The target is TrbG, a conjugal transfer protein from Prosthecochloris, and the sequence may be one domain of it.

Target sequence: MRQIMTALLLAAAMIVLPQRIPALSGEPGDSACAHRYHTGVQTMQYDYDQDVVFNVYTYPRGMTDVAFEPGERILQHVFAGRNENWTIREVSGTSGMNVQEHLFVSSSRHDCMASMIVVTDRRTYHLTLCGNADAWMDRVEWNYPLRSDDE

The binder is an 85-residue minibinder.

Starting sequence: SDEEKLEEAKKEIKEKFKELYEQGLSKEELIEKGKELVLEIFKKYNLDPVKVLIASGVDPKGQEKKEVDFHIQAGLNSLLNEFSQ

Modelled complex:
């Protein structure tokens, strides 16, 4: 049975889907020594909203830096995935004079998804973690807009 | 058909983005101009980037502009990697 509908949906994909990075797609080899043209840090900058679930795209052998607001402290993260497919690590760093909390996220497989909730001293983040070899975020951060009811 | 339009749009994007690449622009300028190019060509072919993204299996979760921008950038980075080889 032909998958004509599947082929049609794939043909409607964004430009990013036709290109695979050979070192990640099948044979990682000595990628630390390979000079791939990595166009710098691919950052997603969302606008924070407590009613939004945010996608976090990561990939096997890569690491996504989920960076929180400077001065914000992670109290707890709760992960609802299979541990063998994911690496999640809290890391504290700096941003200017402030401590900045991070979660470093990686998946061991493409096409795996998991839910994570991060509770901080300021807010709650609802995240969907997506392992995806064709698109990834090196860094996820948020804009924290002034309250729309201010002024 | 929308499938045919998308394939033509992708071909034109790649051709014109390669011309930008060959000008020796900075990476920042290449990405900025490339994003404008992709959106211009989608308009030319009457393609909606959000509908294309959803059809590819991405759930934007109400963050359509952010998701479109990210996926365009990721695609342009892929093309730059291809051109540099």
């Amino acid at each position: 049975m032909r998958q004509i509908m599947t082929a049609l949906l794939l043909a409607a994909a964004m430009i990013v889907l036709p290109q695979r990075i050979p070192a990640l797609s099948g044979e990682p080899g000595d990628s630390a020594c390979a000079h791939r043209y990595h166009t710098g840090v691919q950052t997603m900058q969302y606008d924070y909203d407590q009613d939004v679930v945010f996608n976090v795209y990561t990939y096997p052998r890569g690491m996504t830096d989920v960076a929180f607001e400077p001065g914000e402290r992670i109290l707890q993260h709760v992960f609802a995935g299979r541990n063998e497919n994911w690496t999640i690590r809290e890391v504290s760093g700096t941003s200017g004079m402030n401590v900045q909390e991070h979660l470093f996220v990686s998946s061991s497989r493409h096409d795996c998804m998991a839910s994570m909730i991060v509770v901080t001293d300021r807010r709650t983040y609802h995240l969907t973690l997506c392992g995806n070899a064709d698109a990834w975020m090196d860094r996820v951060e948020w804009n924290y807009p002034l309250r729309s009811d201010d002024e | 058909s929308d499938e045919e339009k998308l394939e033509e749009a992708k071909k034109e994007i790649k051709e014109k983005f390669k011309e930008l690449y060959e000008q020796g622009l900075s990476k920042e300028e290449l990405i900025e101009k490339g994003k404008e190019l992709v959106l211009e060509i989608f308009k030319k072919y009457n393609l909606d980037p959000v509908k294309v993204l959803i059809a590819s299996g991405v759930d934007p979760k109400g963050q359509e502009k952010k998701e479109v921008d990210f996926h365009i950038q990721a695609g342009l980075n892929s093309l730059l990697n291809e051109f540099s080889q």

Nothing here was measured in a laboratory: the structures and every effect on binding are computed.

The site on the target combined three surfaces. Strand residues M44, Y46, N55 and Y57 formed a face both greasy and polar, with the acidic D47 at hand. Loop residues W136 and M137 added nonpolar surface, and two further stretches, A13 to I21 and H35 to V41, completed the site. The binder met the strands mainly with helix 4, where K66 paired with D47, E67 hydrogen-bonded to Y46, N55 and Y57, and F70 lay against M44, Y57, W136 and M137. Its loop residues D59, K61 and Q63 reached N55 and its neighbors, while K10, I13 and K27, on helices 1 and 2, touched I15 and T39.

## D59N

Position 59 lies in the loop before helix 4. In the parent sequence, the backbone of D59 hydrogen-bonded to the target's N55, and its acidic side chain had no listed partner. Judged against the parent sequence, D59N was predicted to confer improved binding to the target, and it became the new parent. N59 kept the backbone bond. The pose shifted, so that Q63 gained the backbone of D47 and the side chain of F54, while I13 and K27 lost their contacts with I15 and T39. Removing an unpaired negative charge may have helped, though the contacts do not prove it.

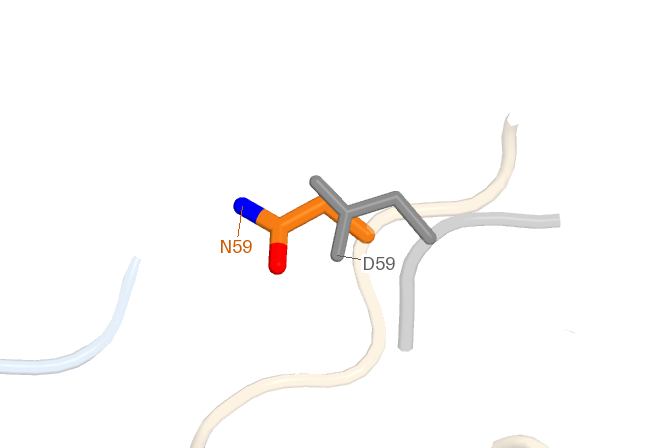
D59N, with the old side chain in gray and the new one in orange; target residues, blue in these close-ups, are too far away to be drawn here. These views use one predicted model apiece and draw its polar contacts as dashes; a bond that most other predictions lack is treated as absent in the text.

## K66S

K66, near the start of helix 4, lay against the target's M44, Q45 and Y46, hydrogen-bonded to the backbone of Q45 and formed a salt bridge with D47. The predicted affinity conferred by K66S trailed that of the parent sequence, which was retained. S66 touched only Y46. The likely reason is that serine is short and uncharged, so it could not replace lysine's reach or its ionic pairing with D47.

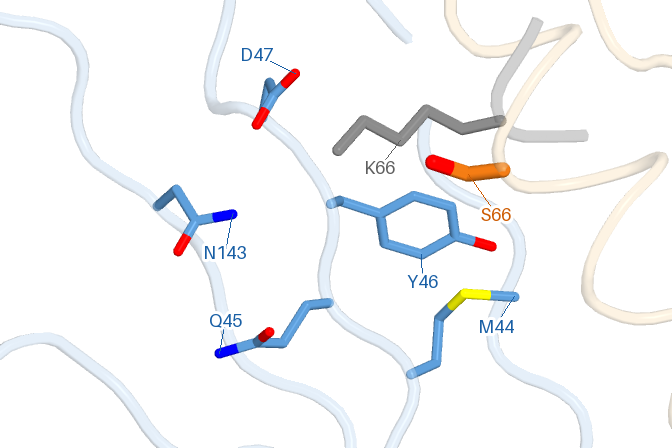
K66S, drawn with target residues M44, Q45, Y46 and D47.

## K66Q, E67L and H71F

Three helix 4 residues changed together. K66 had the contacts just described, E67 hydrogen-bonded to the target's Y46, N55 and Y57, and H71 bonded to and lay against Y57. With these mutations, the predicted affinity of the binder for the target rose, and the triple variant became the parent. Q66 kept M44 and Y46, L67 rested on N55, and F71 covered Y57 and A135. Q63 also gained hydrogen bonds to N55 and to the backbone of V53. Greater nonpolar contact may have outweighed the lost polar bonds, but this variant cannot divide the credit.

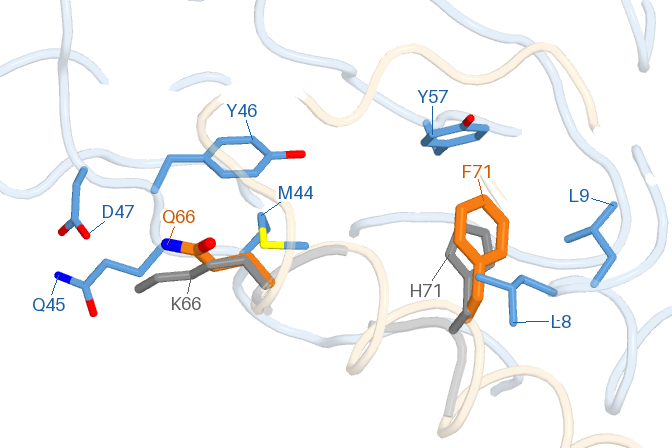
K66Q and H71F, drawn with target residues including M44, Y46, D47 and Y57.

## F70L

F70, in the middle of helix 4, lay against the target's V41, M44, Y57, A135, W136 and M137. The binder bearing F70L was predicted to engage the target less tightly than the parent sequence did, so the parent stood. L70 kept the first four contacts but lost W136 and M137. Leucine is nonpolar too, but it is smaller and has no aromatic ring, which probably explains the gap.

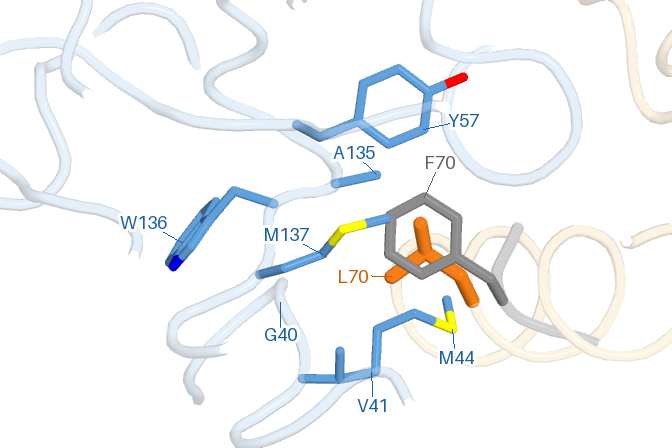
F70L, drawn with target residues V41, M44, Y57, A135, W136 and M137.

## L6S, F70I and F71W

L6, on helix 1, had no lasting contact with the target. F70 filled the patch described above, and F71 covered Y57 and A135. Judged against the parent sequence, this combination was predicted to confer greatly diminished binding, and it was dropped. The model could not place the variant reliably, so its contacts cannot be read. Isoleucine at 70 again lacks the aromatic ring, a plausible contributor, but the three effects cannot be separated.

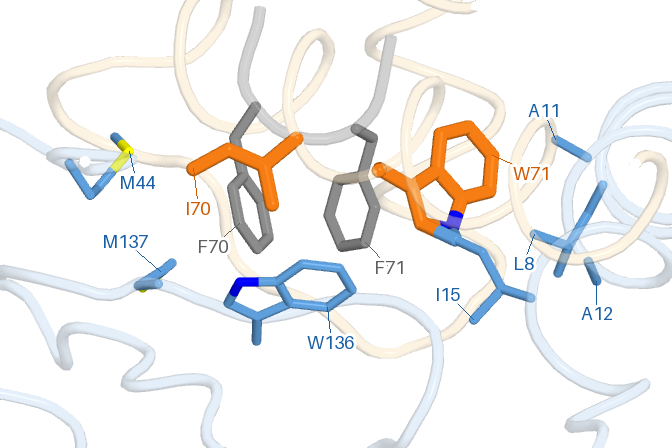
F70I and F71W, drawn with target residues including M44, W136 and M137.

## G62V, Q63I and N77T

G62 only grazed the target's V52. Its neighbor Q63 hydrogen-bonded to Y46, N55 and the backbone of V53 and N55, and also touched F54. N77, on helix 4, bonded to the backbone of H38 and lay against H38 and T39. The predicted affinity conferred by these mutations trailed that of the parent sequence by a wide margin, and the parent was kept. No dependable pose emerged. An isoleucine side chain cannot form the hydrogen bonds that glutamine made, which may be part of the cause.

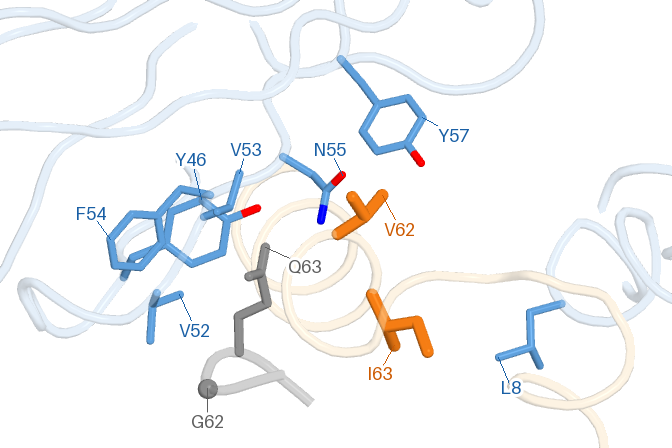
G62V and Q63I, laid onto the earlier design's pose, with target residues including Y46, V53, F54 and N55.

## S78A

S78, on the helix 4 face near the target's V16 and T39, made only glancing contact with them. With S78A, the predicted affinity of the binder for the target stayed about where it was, and the parent was left unchanged. A78 had no lasting target contact. The serine hydroxyl had no listed hydrogen bond to the target, so little was there to lose.

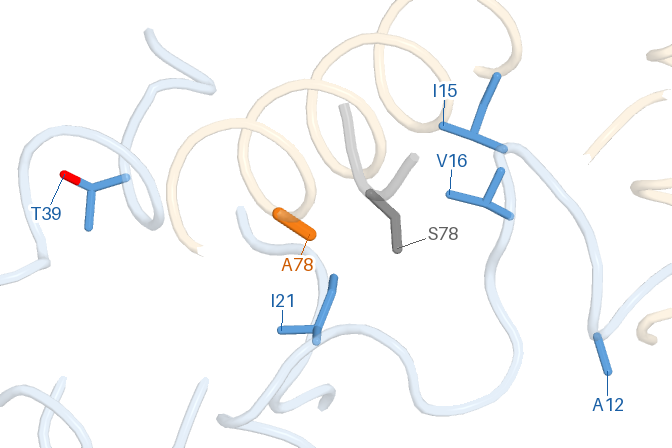
S78A, drawn with target residues A12, I15, V16, I21 and T39.

## K11M, K61Q and F71M

K11, on helix 1, had no steady partner on the target, and K61, in the loop, only brushed V52. F71 lay against Y57 and A135. The binder bearing these mutations was predicted to engage the target far less tightly than the parent sequence did, and the parent remained. The computed placement was too uncertain to interpret. Methionine is nonpolar but not aromatic, so the lost ring at 71 may have mattered; the data do not isolate it.

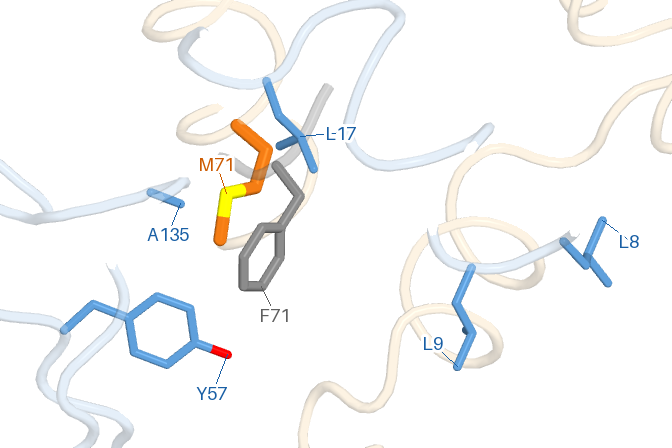
F71M, drawn with target residues including Y57 and A135.

## F70A

Here F70 changed alone, with the same six target neighbors at stake: V41, M44, Y57, A135, W136 and M137. Judged against the parent sequence, F70A was predicted to confer severely diminished binding, and it was not carried forward. The model found no trustworthy pose. Alanine removes nearly all of the side chain, presumably leaving this nonpolar patch unfilled.

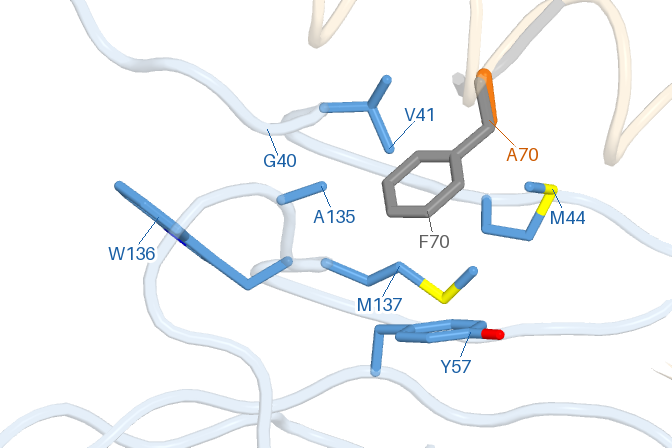
F70A, laid onto the earlier design's pose, with target residues V41, M44, Y57, W136 and M137.

## L67E

This mutation restored the starting residue at position 67 while Q66 and F71 stayed in place. L67 had rested on the target's N55. The predicted affinity conferred by L67E fell far below that of the parent sequence, which was kept. E67 regained hydrogen bonds to Y46, N55 and Y57, yet Q63 lost its bonds to the side chain and backbone of N55, and K27 lost Y37. Burying a charge may have cost more than the new bonds returned. A longer list of hydrogen bonds is not by itself a better interface.

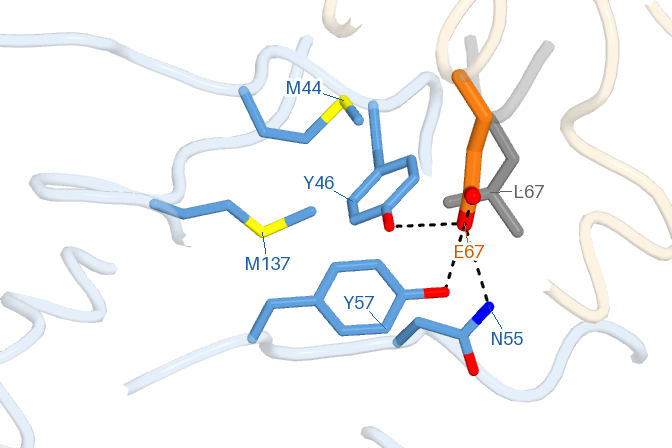
L67E, drawn with target residues M44, Y46, N55, Y57 and M137.

## V52Q, L53N and L76T

V52 and L53, on helix 3, and L76, on helix 4, had no steady contact with the target. With these mutations, the predicted affinity of the binder for the target fell sharply, and the parent was retained. N53 grazed I15 and T76 grazed L17, while Q52 found no partner. The pose shifted, and L67 lost N55 as F70 lost V41. Exchanging three nonpolar residues for polar ones may have disturbed the binder's own packing, though the contacts cannot confirm this.

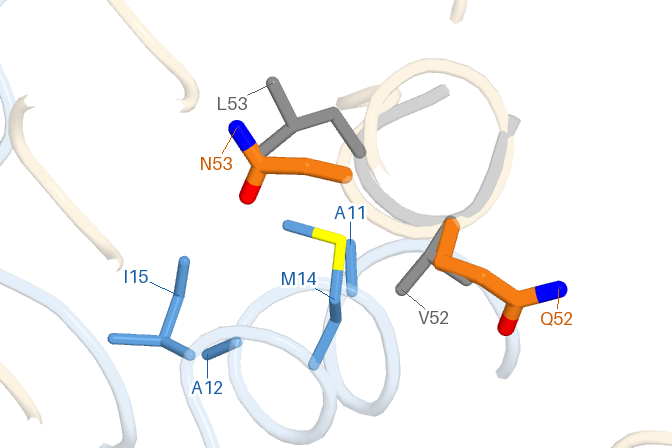
V52Q and L53N, with the old binder laid onto the new pose and target residues A11, A12, M14 and I15.

## S56A, N77G and S78A

S56, on helix 3, had no lasting target contact. N77 bonded to the backbone of H38 and lay against H38 and T39, and S78 grazed V16 and T39. The binder bearing these mutations was predicted to engage the target more tightly than the parent sequence did, and it became the new parent. A56 grazed L10, G77 lightly touched Y37, H38 and T39, A78 settled on I21, and A74 gained T39. Smaller side chains may have allowed a closer fit. S78A alone had made little difference, but the shares of the other two remain unknown.

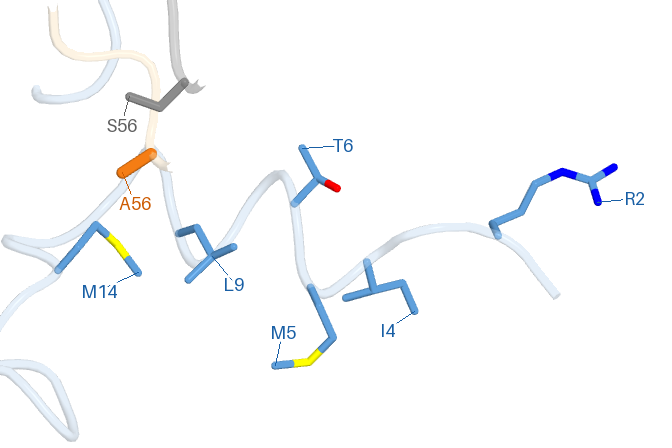
S56A, drawn with target residues including L9 and M14.

## Y21F, A74K and S84D

Y21, on helix 1, grazed the target's Y37, and S84, near the end of helix 4, grazed R36 and Y37. A74 lay against T39 and A135. Judged against the parent sequence, these mutations were predicted to confer diminished binding, and the parent stood. K74 kept A135 and bonded to the backbone of W136, but T39 was lost, F70 gave up G40 and V41, and neither F21 nor D84 held a steady contact. Lysine's bulk at 74 may have disturbed the fit, although the three changes came together.

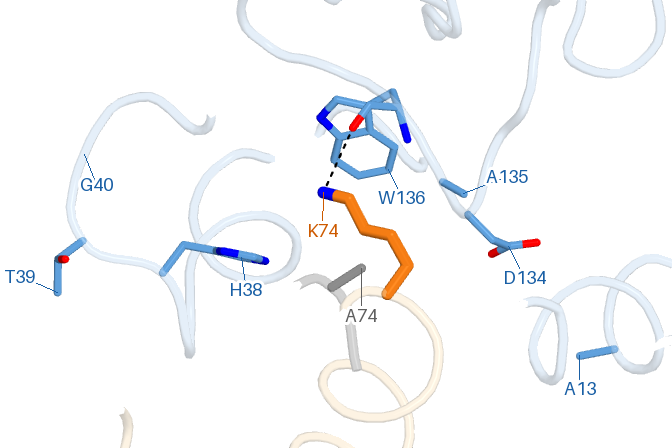
A74K, drawn with target residues including T39, G40, A135 and W136.

## Q63L, F71I and A74M

Q63 held its hydrogen bonds to Y46, N55 and the backbone of V53 and N55. F71 lay against A13, Y57 and A135, and A74 against T39 and A135. The predicted affinity conferred by this trio trailed that of the parent sequence by a large margin, so the parent was kept. The complex could not be modelled with confidence. Leucine cannot replace glutamine's side-chain hydrogen bonds, one possible cause among three.

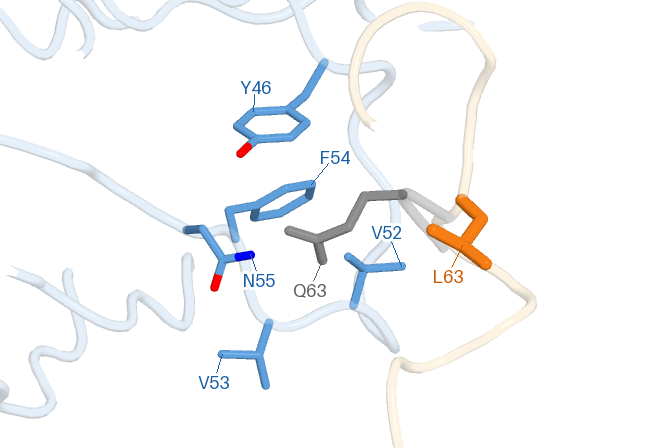
Q63L, drawn with target residues Y46, V52, V53, F54 and N55.

## I13M, A56V and Q63I

I13, on helix 1, lay against the target's V16, A56 grazed L10, and Q63 held its polar network. With these mutations, the predicted affinity of the binder for the target dropped steeply, and the parent was retained. M13 moved to I15 and V56 reached A13 and L17, but I63 had no steady partner, and the backbone bond from N59 to N55 disappeared. New nonpolar contacts evidently did not compensate; the loss of glutamine's polar side chain is a likely contributor.

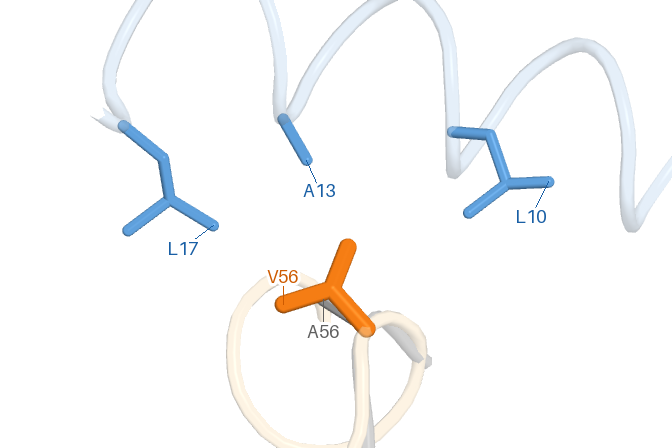
A56V, with the old binder laid onto the new pose and target residues L10, A13 and L17.

## G77W

G77 lightly touched the target's Y37, H38 and T39. The binder bearing G77W was predicted to engage the target less tightly than the parent sequence did, and the parent remained. W77 lay firmly against Y37 and H38, but K27 lost Y37, and F70 lost G40 and V41. Tryptophan's size probably forced the shift, costing contacts elsewhere.

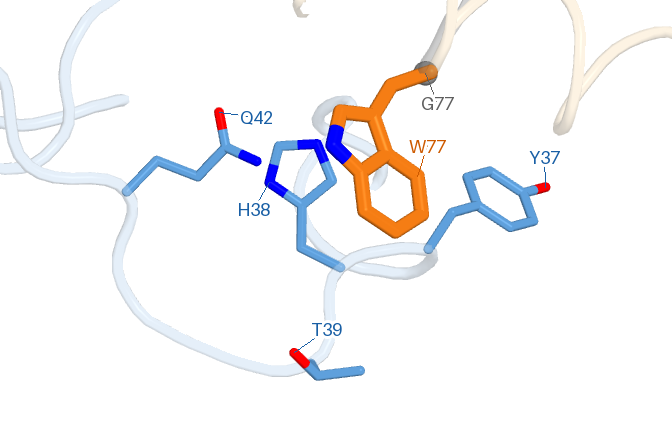
G77W, drawn with target residues Y37, H38, T39 and Q42.

## F70L, Q73L and S84L

F70 now touched G40 as well as its six earlier neighbors, Q73 lay against V41, and S84 grazed R36 and Y37. Judged against the parent sequence, this combination was predicted to confer greatly diminished binding, and it was set aside. L70 kept only M44, Y57 and A135, L73 merely brushed Q42, and L84 had no steady contact. Q66 also lost its hydrogen bond to D47. The smaller, nonaromatic residue at 70 probably contributed, as F70L alone had been predicted to weaken binding.

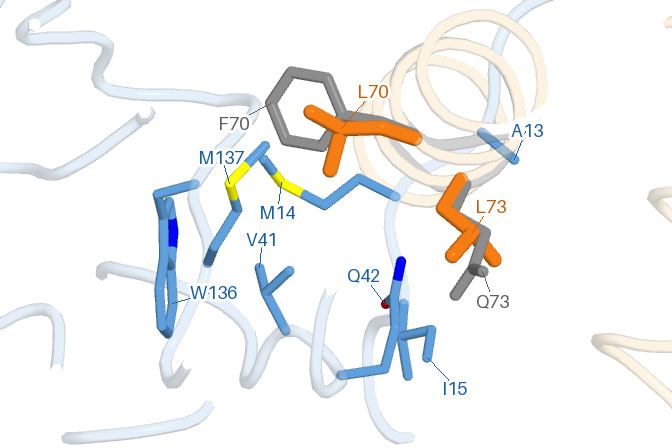
F70L and Q73L, with the old binder laid onto the new pose and target residues including V41, Q42, W136 and M137.

## K61F, Q63N and G75S

K61 grazed the target's V52, and G75, on helix 4, grazed V16 and L17. Q63 held its bonds to Y46, N55 and the backbone of V53 and N55. The predicted affinity conferred by these mutations trailed that of the parent sequence by far, and the parent was kept. The model gave no reliable pose. Asparagine carries the same amide as glutamine on a shorter side chain, so it may not have reached the same partners, but the other changes could also be responsible.

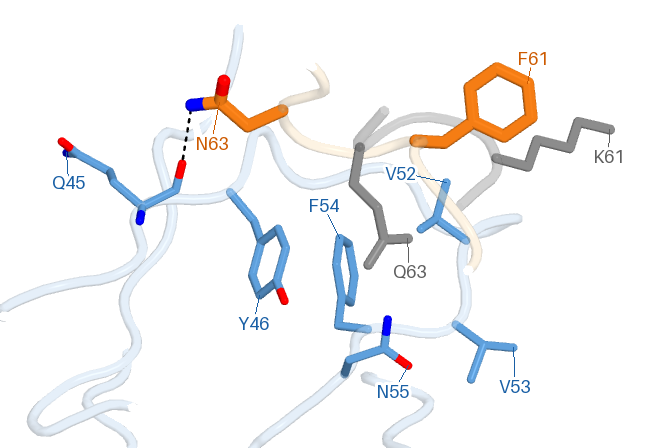
K61F and Q63N, drawn with target residues including Y46, V53, F54 and N55.

## What this target wants from a binder

The best design was the S56A, N77G and S78A variant, which also carried D59N, K66Q, E67L and H71F. It was predicted to bind far better than the starting sequence.

Final sequence: SDEEKLEEAKKEIKEKFKELYEQGLSKEELIEKGKELVLEIFKKYNLDPVKVLIAAGVNPKGQEKQLVDFFIQAGLGALLNEFSQ

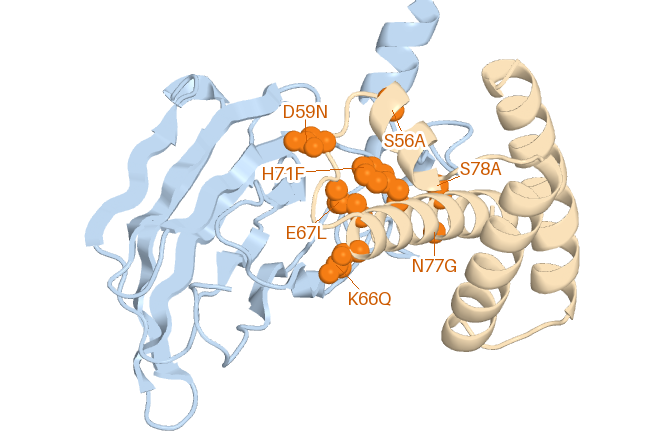
The whole final complex, with the target in pale blue, the binder in pale orange and the side chains that differ from the start as orange spheres.

The clearest preference is at position 70. The predictions favor phenylalanine against M44, Y57, W136 and M137; leucine and alanine each weakened binding when tested alone. Position 67 favors leucine over glutamate in the improved background, even though glutamate makes more hydrogen bonds. At 71, phenylalanine suits Y57 and A135, but its replacements were tested only in combinations.

The polar edge around Y46 and N55 appears to want glutamine at 63. Isoleucine, leucine and asparagine all appeared in much weaker variants, though always with other changes. Position 66 needs a side chain long enough to reach M44 and Y46: serine fell short, while glutamine was accepted in a successful combination. Asparagine at 59 was favored over aspartate.

Where helix 4 passes Y37 to T39, small residues look best. Tryptophan at 77 was unfavorable on its own, and lysine or methionine at 74 came only in weaker combinations. Position 78 tolerates serine or alanine. It also seems prudent to keep V52, L53 and L76 nonpolar, although they were changed only together. Overall, the predictions favor an aromatic center, a glutamine-bearing polar edge and a slim helix face, and they warn against adding bulk or charge merely to gain a contact.